The target was an EthD domain-containing protein from Pseudomonadota, or possibly one domain of it. The nanobody's site was a largely helical surface, bordered by loops and strands, that mixed hydrophobic and acidic side chains.

Target sequence: MYTVAFIMKRKPGMSLEEFLAYYKDRHGPRMVELIKDEGLISYDHFPVDVEITDGRYVAKDGPAYDAISVYTFETQEQAEKCWAFPDVITDSEAFIDFETMVTLPAARRKVFPLS

Starting nanobody: QLQLVESGGGLVQAGGSLRLSCTASGFTIPMGWFRQGPGKEREFVASILYGGISTYYADSVKGRFTISRDNAKNTLYLQMNSLKSEDTAVYYCAARTKFYFIPGKSADEYDYWGKGTRVTVSS

Predicted starting complex, target first:
Amino acid sequence: MYTVAFIMKRKPGMSLEEFLAYYKDRHGPRMVELIKDEGLISYDHFPVDVEITDGRYVAKDGPAYDAISVYTFETQEQAEKCWAFPDVITDSEAFIDFETMVTLPAARRKVFPLS
Amino acid sequence: QLQLVESGGGLVQAGGSLRLSCTASGFTIPMGWFRQGPGKEREFVASILYGGISTYYADSVKGRFTISRDNAKNTLYLQMNSLKSEDTAVYYCAARTKFYFIPGKSADEYDYWGKGTRVTVSS
Repeated sequence: MYTVAFIMKRKPGMSLEEFLAYYKDRHGPRMVELIKDEGLISYDHFPVDVEITDGRYVAKDGPAYDAISVYTFETQEQAEKCWAFPDVITDSEAFIDFETMVTLPAARRKVFPLS
Repeated sequence: QLQLVESGGGLVQAGGSLRLSCTASGFTIPMGWFRQGPGKEREFVASILYGGISTYYADSVKGRFTISRDNAKNTLYLQMNSLKSEDTAVYYCAARTKFYFIPGKSADEYDYWGKGTRVTVSS
């Protein structure tokens, strides 16, 4: 099993609303179409929740990042193959700021629920 | 083995323009331009990802240089405007065939290099 998280900011000049719409309505479905048969086990979106009130956990100027995507594949080789697909690259370039994106390979552990 | 061949270098007066080209023999994901001036270390100039949307520039060239690519021709370009004597260098094309979601601003990120093309900016 190979799990990777991408922690993303929107491209300069893009509004958060534009970013979140592209992420949900275009990028997510397009990625599934492109990679679902390449050993993909799970794919989860964690868009920033802008309705977090009181500001305790949100920076004065808003959240530092806009979303987290988490992929799990059968193998690392399968995931790395997907990242070289021309259509994966071009769809990702449309809305992600790659200068600030964080890539985090991770071990997935399900702590709860236990079944 | 991926091959990169630069062209378009030459002598140009300060304030002038020049366009560099680099033809790749195969598929690439990030591509970039680096340069090495007389007595200096090789430095980053500009990079571009496969889709051509994500571009990055050294501060010294922002607003003057434009990187682009034509994937149908496997060709990378650097349009250099408002040239200064400080831009005098050998310019190198660089490429990688794998994508790790990085901007390609460091020489260590590239596996394939051209032999370079010389640009001389006269005062």

Numbering runs sequentially along each chain and follows no antibody scheme. On the target, the site included Glu80, Trp83, Ala84, Pro86, Ile89, Thr90 and Glu93 in helices, Lys11, Phe98, Glu99 and Met101 in loops, and Phe6 and Thr103 in strands. All structures and binding changes here were predicted by computation, and none was measured. Each round made one or more replacements in the template, the best design up to that point.

## Round 1: Leu49

The binder received valine in place of Leu49, which lay against target Glu93 and Phe98. This variant was predicted to bind worse, and the starting design remained the template. No reliable pose emerged, so it is only a guess that the shorter side chain fitted less snugly.

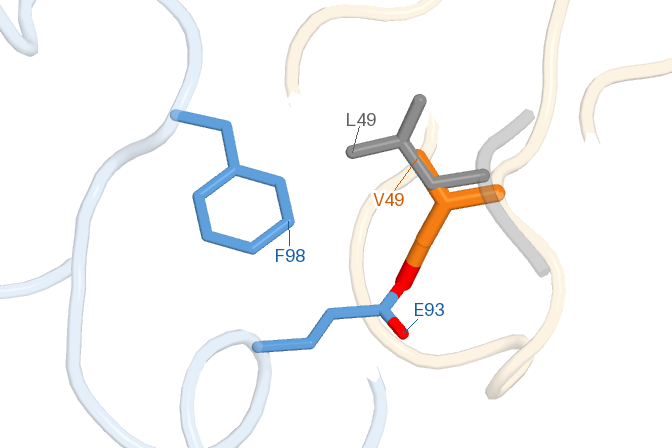
Valine (orange) in place of binder Leu49 (gray), with target Glu93 and Phe98 in blue. Throughout, dashed lines are the polar contacts of just the one model drawn; the text counts only contacts that most of the models share.

## Round 2: Pro30, Leu49 and Phe101

Three replacements came together: leucine in place of Pro30, valine in place of Leu49 and glycine in place of Phe101. Pro30 had no consistent target contact, Leu49 touched target Glu93 and Phe98, and Phe101 sat among target Phe6, Trp83, Phe98 and Met101.

The combination came out ahead in the prediction and became the template. Leu30 still had no consistent contact, Val49 kept both partners, and Gly101 made a backbone hydrogen bond to target Thr103. Binder Phe27 reached target Ala84 and binder Phe99 reached target Met101, while binder Tyr50 lost its backbone bond to target Glu93. Removing the ring may have let the loop settle differently, but no single replacement can be credited.

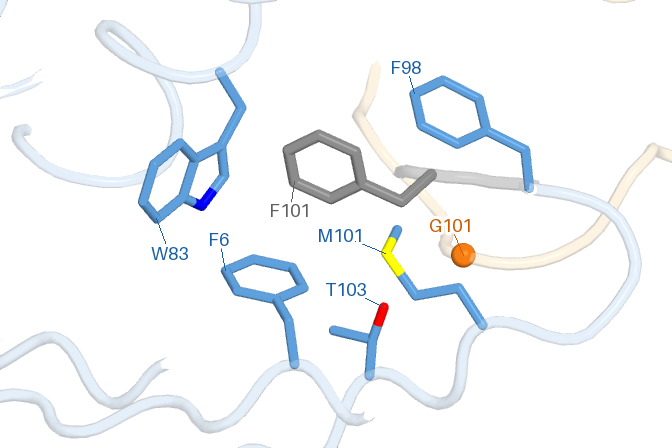
Glycine in place of binder Phe101, with target Phe6, Trp83, Phe98, Met101 and Thr103.

## Round 3: Phe27

Leucine went in place of binder Phe27, which rested on target Ala84. The design was predicted to bind far better and took over as the template. Leu27 and binder Ile29 both met target Pro86, and binder Lys98 gained target Glu80 and Ala84, although binder Tyr50 and Phe99 gave up some packing. The smaller hydrophobic side chain probably allowed closer seating on the helical surface.

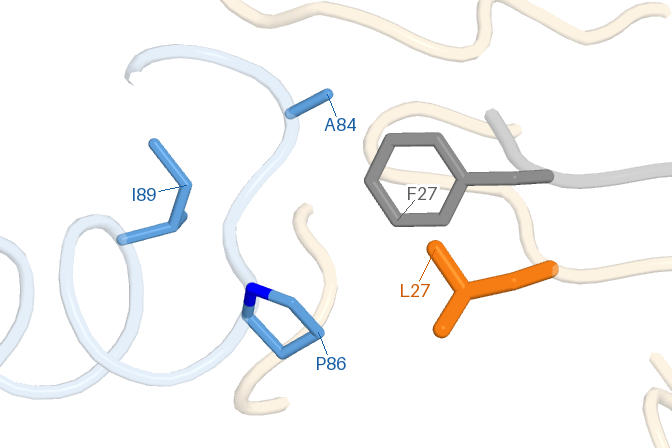
Leucine in place of binder Phe27, near target Ala84, Pro86 and Ile89.

## Round 4: Gly51

This round put leucine in place of binder Gly51, whose backbone hydrogen-bonded to target Glu93. It came out far behind in the prediction and was dropped. The binder could not be placed with confidence. Glycine permits tight turns, and a bulky side chain may have distorted the loop around that glutamate.

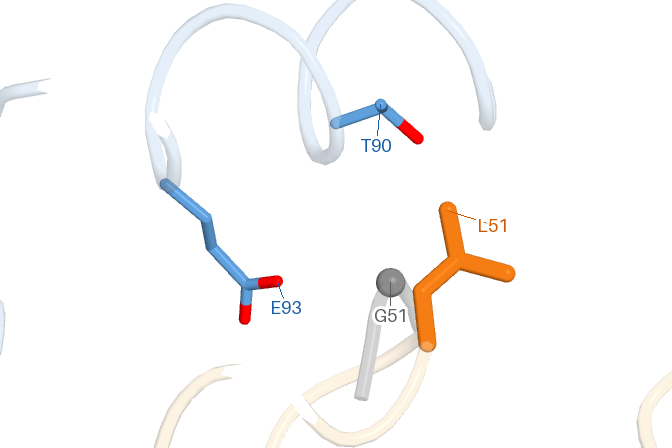
Leucine in place of binder Gly51, beside target Thr90 and Glu93.

## Round 5: Leu27

Proline was tried in place of binder Leu27, which touched target Pro86. The variant was predicted to bind far worse, so leucine stayed. Its pose was uncertain, but proline restricts the backbone and has little reach, either of which could have spoiled the contact.

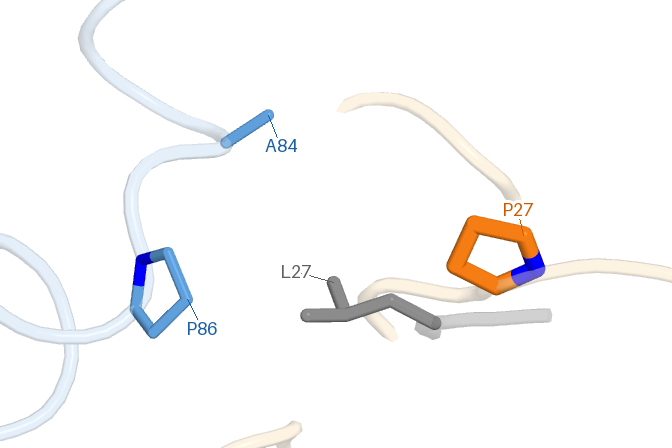
Proline in place of binder Leu27, with target Ala84 and Pro86.

## Round 6: Ile29

The binder took methionine in place of Ile29, which lay against target Ala84, Pro86 and Ile89. This design came out ahead in the prediction and became the template. Met29 kept the same partners, binder Tyr100 gained a hydrogen bond to target Glu80, and binder Val49 left target Phe98. A flexible, unbranched chain may have followed the hydrophobic patch more comfortably.

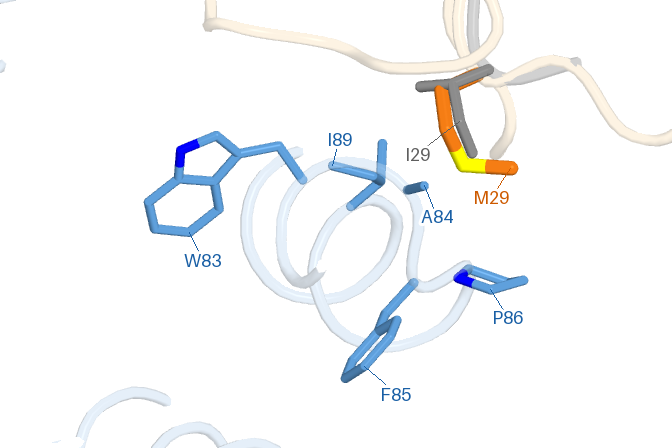
Methionine in place of binder Ile29, with target residues including Ala84, Pro86 and Ile89.

## Round 7: Tyr56, Phe99 and Pro103

The binder received glutamate in place of Tyr56, leucine in place of Phe99 and glutamate in place of Pro103. Tyr56 and Pro103 had touched target Glu99, with Pro103 also meeting target Phe98. Phe99 had contacted target Ile89 and Phe98 and shared a backbone hydrogen bond with target Trp83.

Predicted to bind far worse, the set was discarded. It gave no dependable pose. New negative charges near target Glu99 were a plausible cause, though their effect cannot be separated from the loss of the rings.

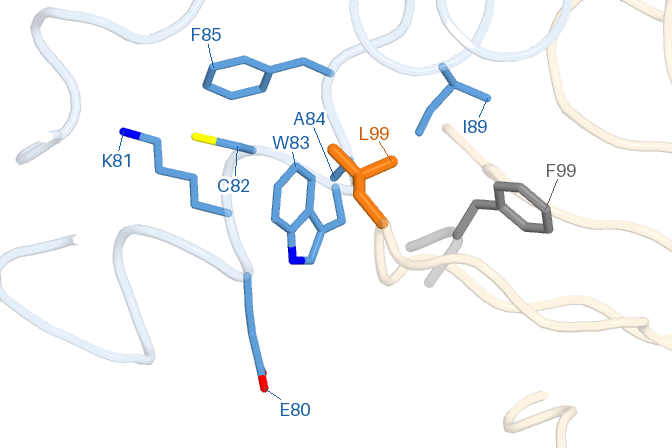
Leucine in place of binder Phe99, overlaid on the template's pose, with target residues including Trp83 and Ile89.

## Round 8: Phe99

Tyrosine went in place of binder Phe99, which contacted target Ile89 and Phe98 and the backbone of target Trp83. The result came out far behind in the prediction, and phenylalanine stayed. Tyr99 kept those contacts, but binder Lys98 lost target Ala84, and binder Ser54 and Pro103 lost target Phe98 as binder Val49 regained it. Accommodating the hydroxyl may have shifted the neighbouring residues.

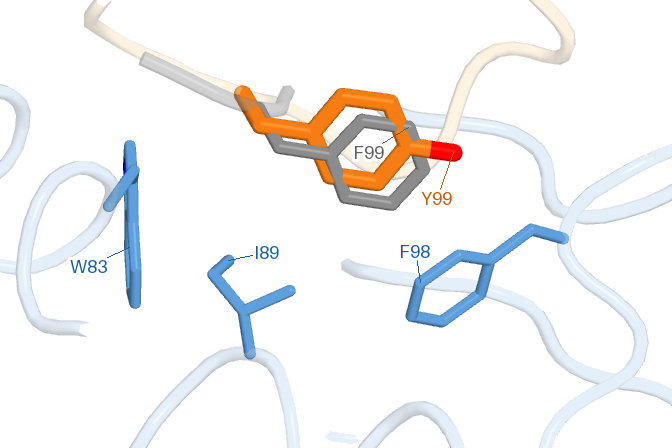
Tyrosine in place of binder Phe99, among target Trp83, Ile89 and Phe98.

## Round 9: Pro103

Glutamate in place of binder Pro103 was now tried alone, where proline had rested on target Phe98 and Glu99. It was predicted to bind far worse and was not kept. Glu103 sat close to the like charge of target Glu99, and both it and binder Ser54 lost target Phe98. Repulsion probably compounded the loss of proline's shape.

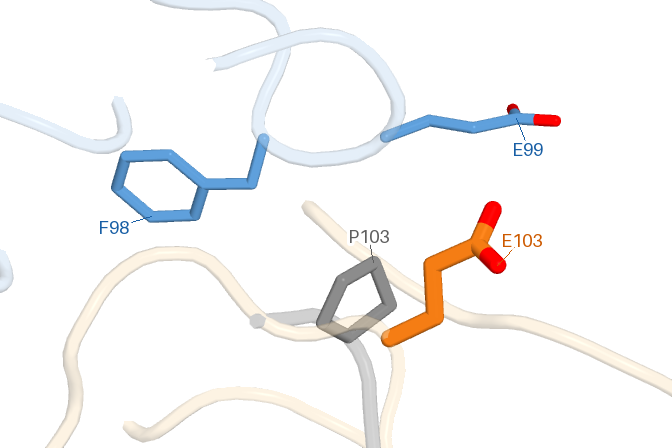
Glutamate in place of binder Pro103, beside target Phe98 and Glu99.

## Round 10: Met29

Next came tryptophan in place of binder Met29, which covered target Ala84, Pro86 and Ile89. In the prediction it came out far behind, leaving the template unchanged. No trustworthy pose was found. A patch that accepted isoleucine and methionine probably lacked room for a rigid double ring.

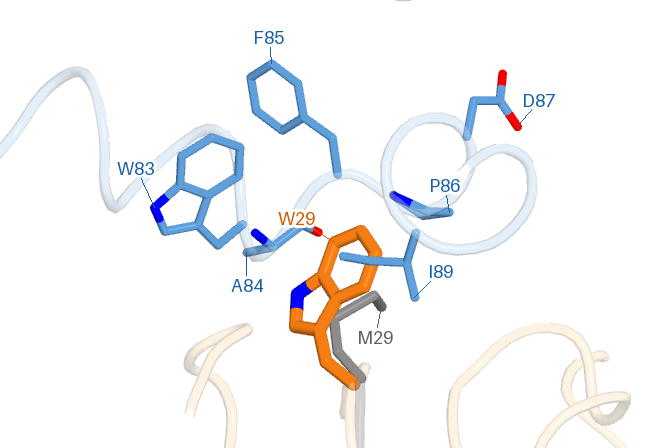
Tryptophan in place of binder Met29, overlaid on the template's pose, with target residues including Ala84, Pro86 and Ile89.

## Round 11: Ser54

Threonine went in place of binder Ser54, which touched target Glu93 and Phe98 and bonded to the glutamate through its backbone. The variant was predicted to bind far worse and was set aside. Thr54 added a hydrogen bond to target Glu93, as did binder Tyr56 to the backbone of target Glu99. However, Thr54 lost target Phe98, binder Gly52 and Ile53 lost their backbone bonds to target Glu93, and binder Tyr100 lost its bond to target Glu80. The extra methyl group apparently disturbed the loop more than the new bonds could repay.

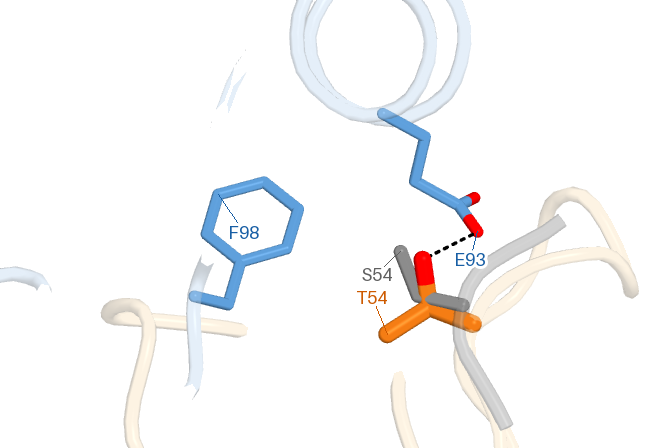
Threonine in place of binder Ser54, with target Glu93 and Phe98.

## Round 12: Lys105

The binder received arginine in place of Lys105, which formed a salt bridge with target Glu99. The designs came out about level in the prediction, and the template kept lysine. Arg105 made the same bridge, suggesting that positive charge mattered more than shape.

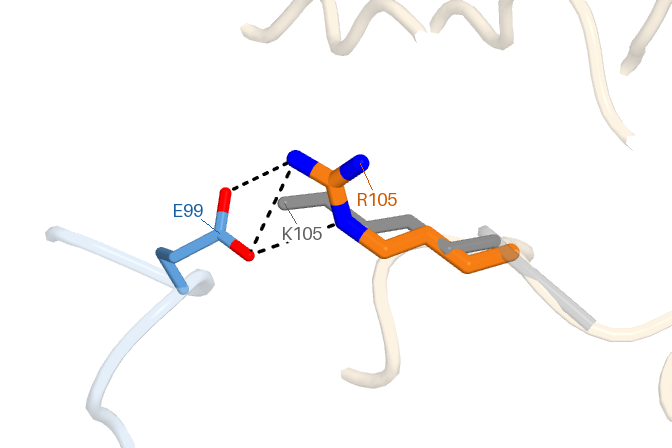
Arginine in place of binder Lys105, with target Glu99.

## Round 13: Ile53

Glutamate was tried in place of binder Ile53, which touched target Glu93 and bonded to it through the backbone. The variant was predicted to bind about as well, so isoleucine stayed. Glu53 preserved both contacts and added a salt bridge to target Lys11. Nearness to the acidic target Glu93 may have offset that gain.

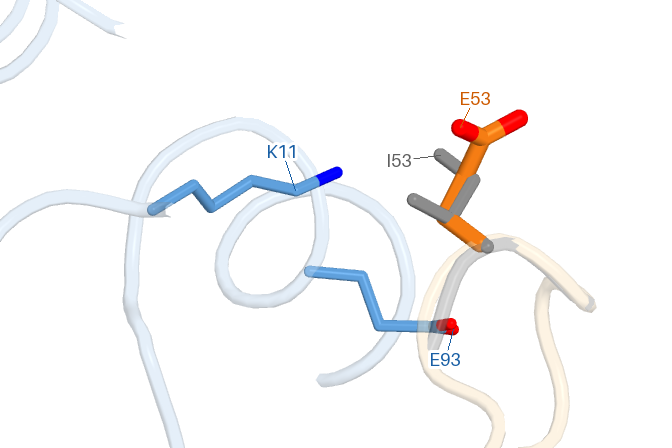
Glutamate in place of binder Ile53, with target Lys11 and Glu93.

## Round 14: Ile53, Ser54 and Tyr100

This round combined leucine in place of Ile53, glycine in place of Ser54 and phenylalanine in place of Tyr100. Binder Ile53 and Ser54 had held target Glu93, with Ser54 also touching target Phe98. Binder Tyr100 had lain against target Glu80 and Trp83, hydrogen-bonding to that glutamate and, through its backbone, to target Thr103.

The combination came out far behind in the prediction and was dropped. With no reliable pose, the cause remained open. A looser loop and the missing tyrosine hydroxyl were both candidates.

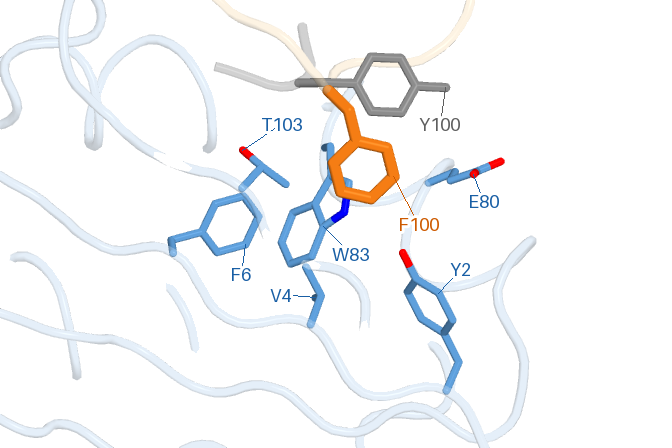
Phenylalanine in place of binder Tyr100, with target residues including Glu80, Trp83 and Thr103.

## Round 15: Lys105

Asparagine went in place of binder Lys105, the salt-bridge partner of target Glu99. This design was predicted to bind worse, and lysine remained. Asn105 made no lasting target contact, and binder Ser54 and Pro103 slipped off target Phe98. Together with the arginine result, this suggested a preference for a long, positive side chain.

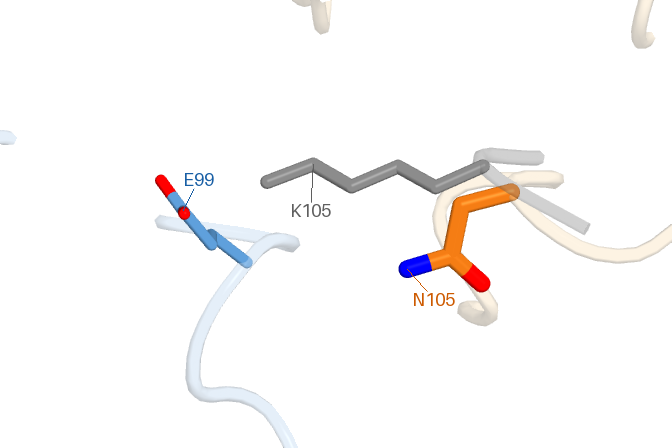
Asparagine in place of binder Lys105, with target Glu99.

## Round 16: Ile53, Ser54 and Lys98

The binder took lysine in place of Ile53, alanine in place of Ser54 and arginine in place of Lys98. Ile53 and Ser54 had bonded to target Glu93, Ser54 had also met target Phe98, and Lys98 had lain along target Glu80, Trp83 and Ala84.

The variant came out far behind in the prediction, and the template stood. No pose was dependable enough to explain why, and none of these replacements was tested alone.

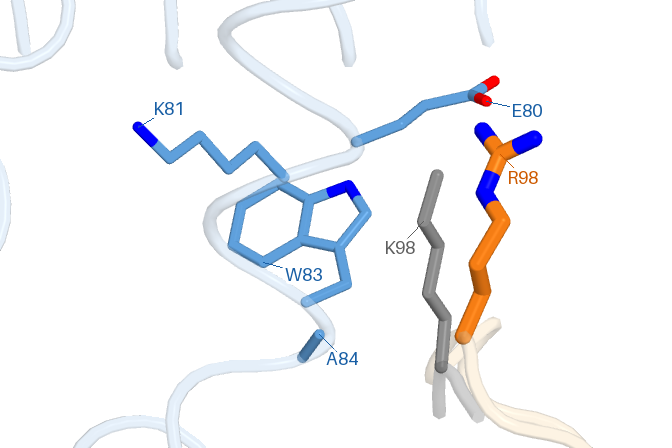
Arginine in place of binder Lys98, overlaid on the template's pose, with target Glu80, Lys81, Trp83 and Ala84.

## Round 17: Pro103

Tryptophan was put in place of binder Pro103, which contacted target Phe98 and Glu99. It was predicted to bind far worse and was discarded. Trp103 touched only target Glu99. Despite some gains elsewhere, the binder lost the Lys105 salt bridge and the hydrogen bonds from Gly52 to target Glu93 and from Tyr100 to target Glu80. Both replacements tried here lost target Phe98, so proline's compact, rigid ring probably mattered.

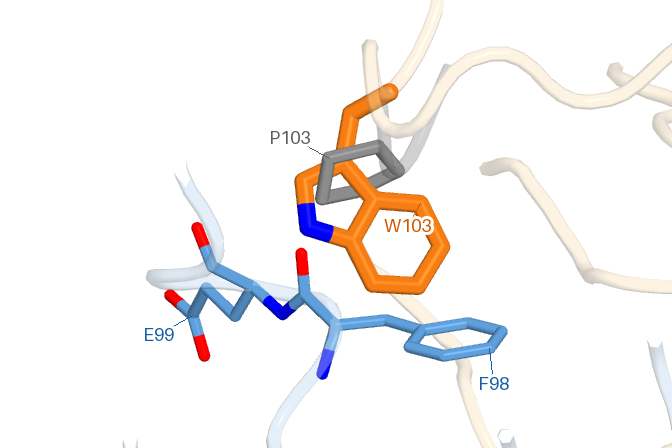
Tryptophan in place of binder Pro103, near target Phe98 and Glu99.

## Round 18: Lys98

Glycine went in place of binder Lys98, which stretched across target Glu80, Trp83 and Ala84. The design came out far behind in the prediction, so lysine was retained. Gly98 only grazed target Trp83 and Ala84. Among other shifts, binder Tyr100 lost its bond to target Glu80, and binder Ser54 and Pro103 left target Phe98. Lysine's long chain likely both supplied packing and steadied the loop.

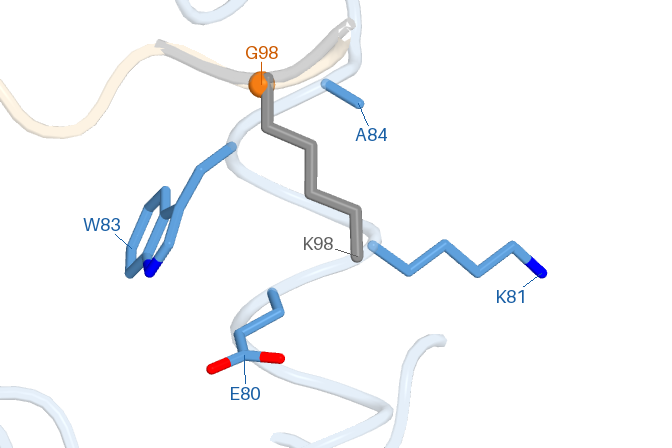
Glycine in place of binder Lys98, with target Glu80, Lys81, Trp83 and Ala84.

## The resulting design

The best design was the template from round 6, with leucine in place of Phe27, methionine in place of Ile29, leucine in place of Pro30, valine in place of Leu49 and glycine in place of Phe101. It was predicted to bind far better than the start, with a confidently modelled interface.

Final sequence: QLQLVESGGGLVQAGGSLRLSCTASGLTMLMGWFRQGPGKEREFVASIVYGGISTYYADSVKGRFTISRDNAKNTLYLQMNSLKSEDTAVYYCAARTKFYGIPGKSADEYDYWGKGTRVTVSS

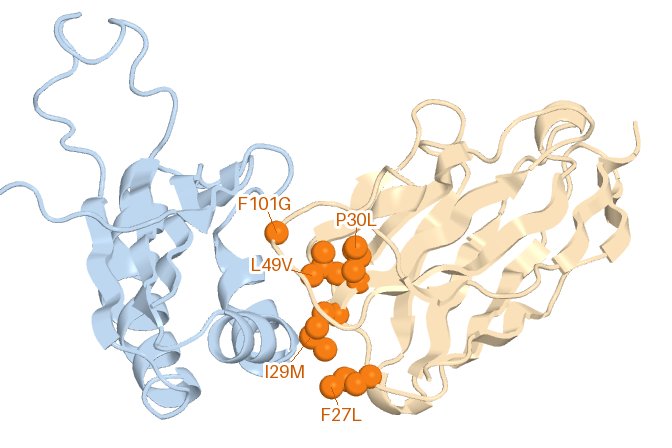
The whole final complex, with the target pale blue, the binder pale orange and side chains that differ from the start as orange spheres.

## What the target wanted

Against target Ala84, Pro86 and Ile89, the predictions favored medium-sized hydrophobic side chains: leucine at binder position 27 and methionine at 29. Target Glu93 was held by the backbone of binder residues 51 to 54, where glycine at 51 and serine at 54 were preferred, while 53 accepted isoleucine or glutamate.

In the binder's long third loop, the favored arrangement had Lys98 and Tyr100 against target Glu80 and Trp83, Phe99 on target Ile89 and Phe98, and Pro103 on target Phe98 and Glu99. Lysine or arginine at binder position 105 paired with target Glu99. Binder Leu30, Val49 and Gly101 were supported only as a group.

The predictions disfavored large rings at binder positions 29 and 103, proline at 27, bulk at 51, negative charge at 103, and shortening to glycine at 98 or asparagine at 105. Even an extra methyl at 54 or hydroxyl at 99 carried a large predicted cost, and a new hydrogen bond or salt bridge did not by itself improve a design.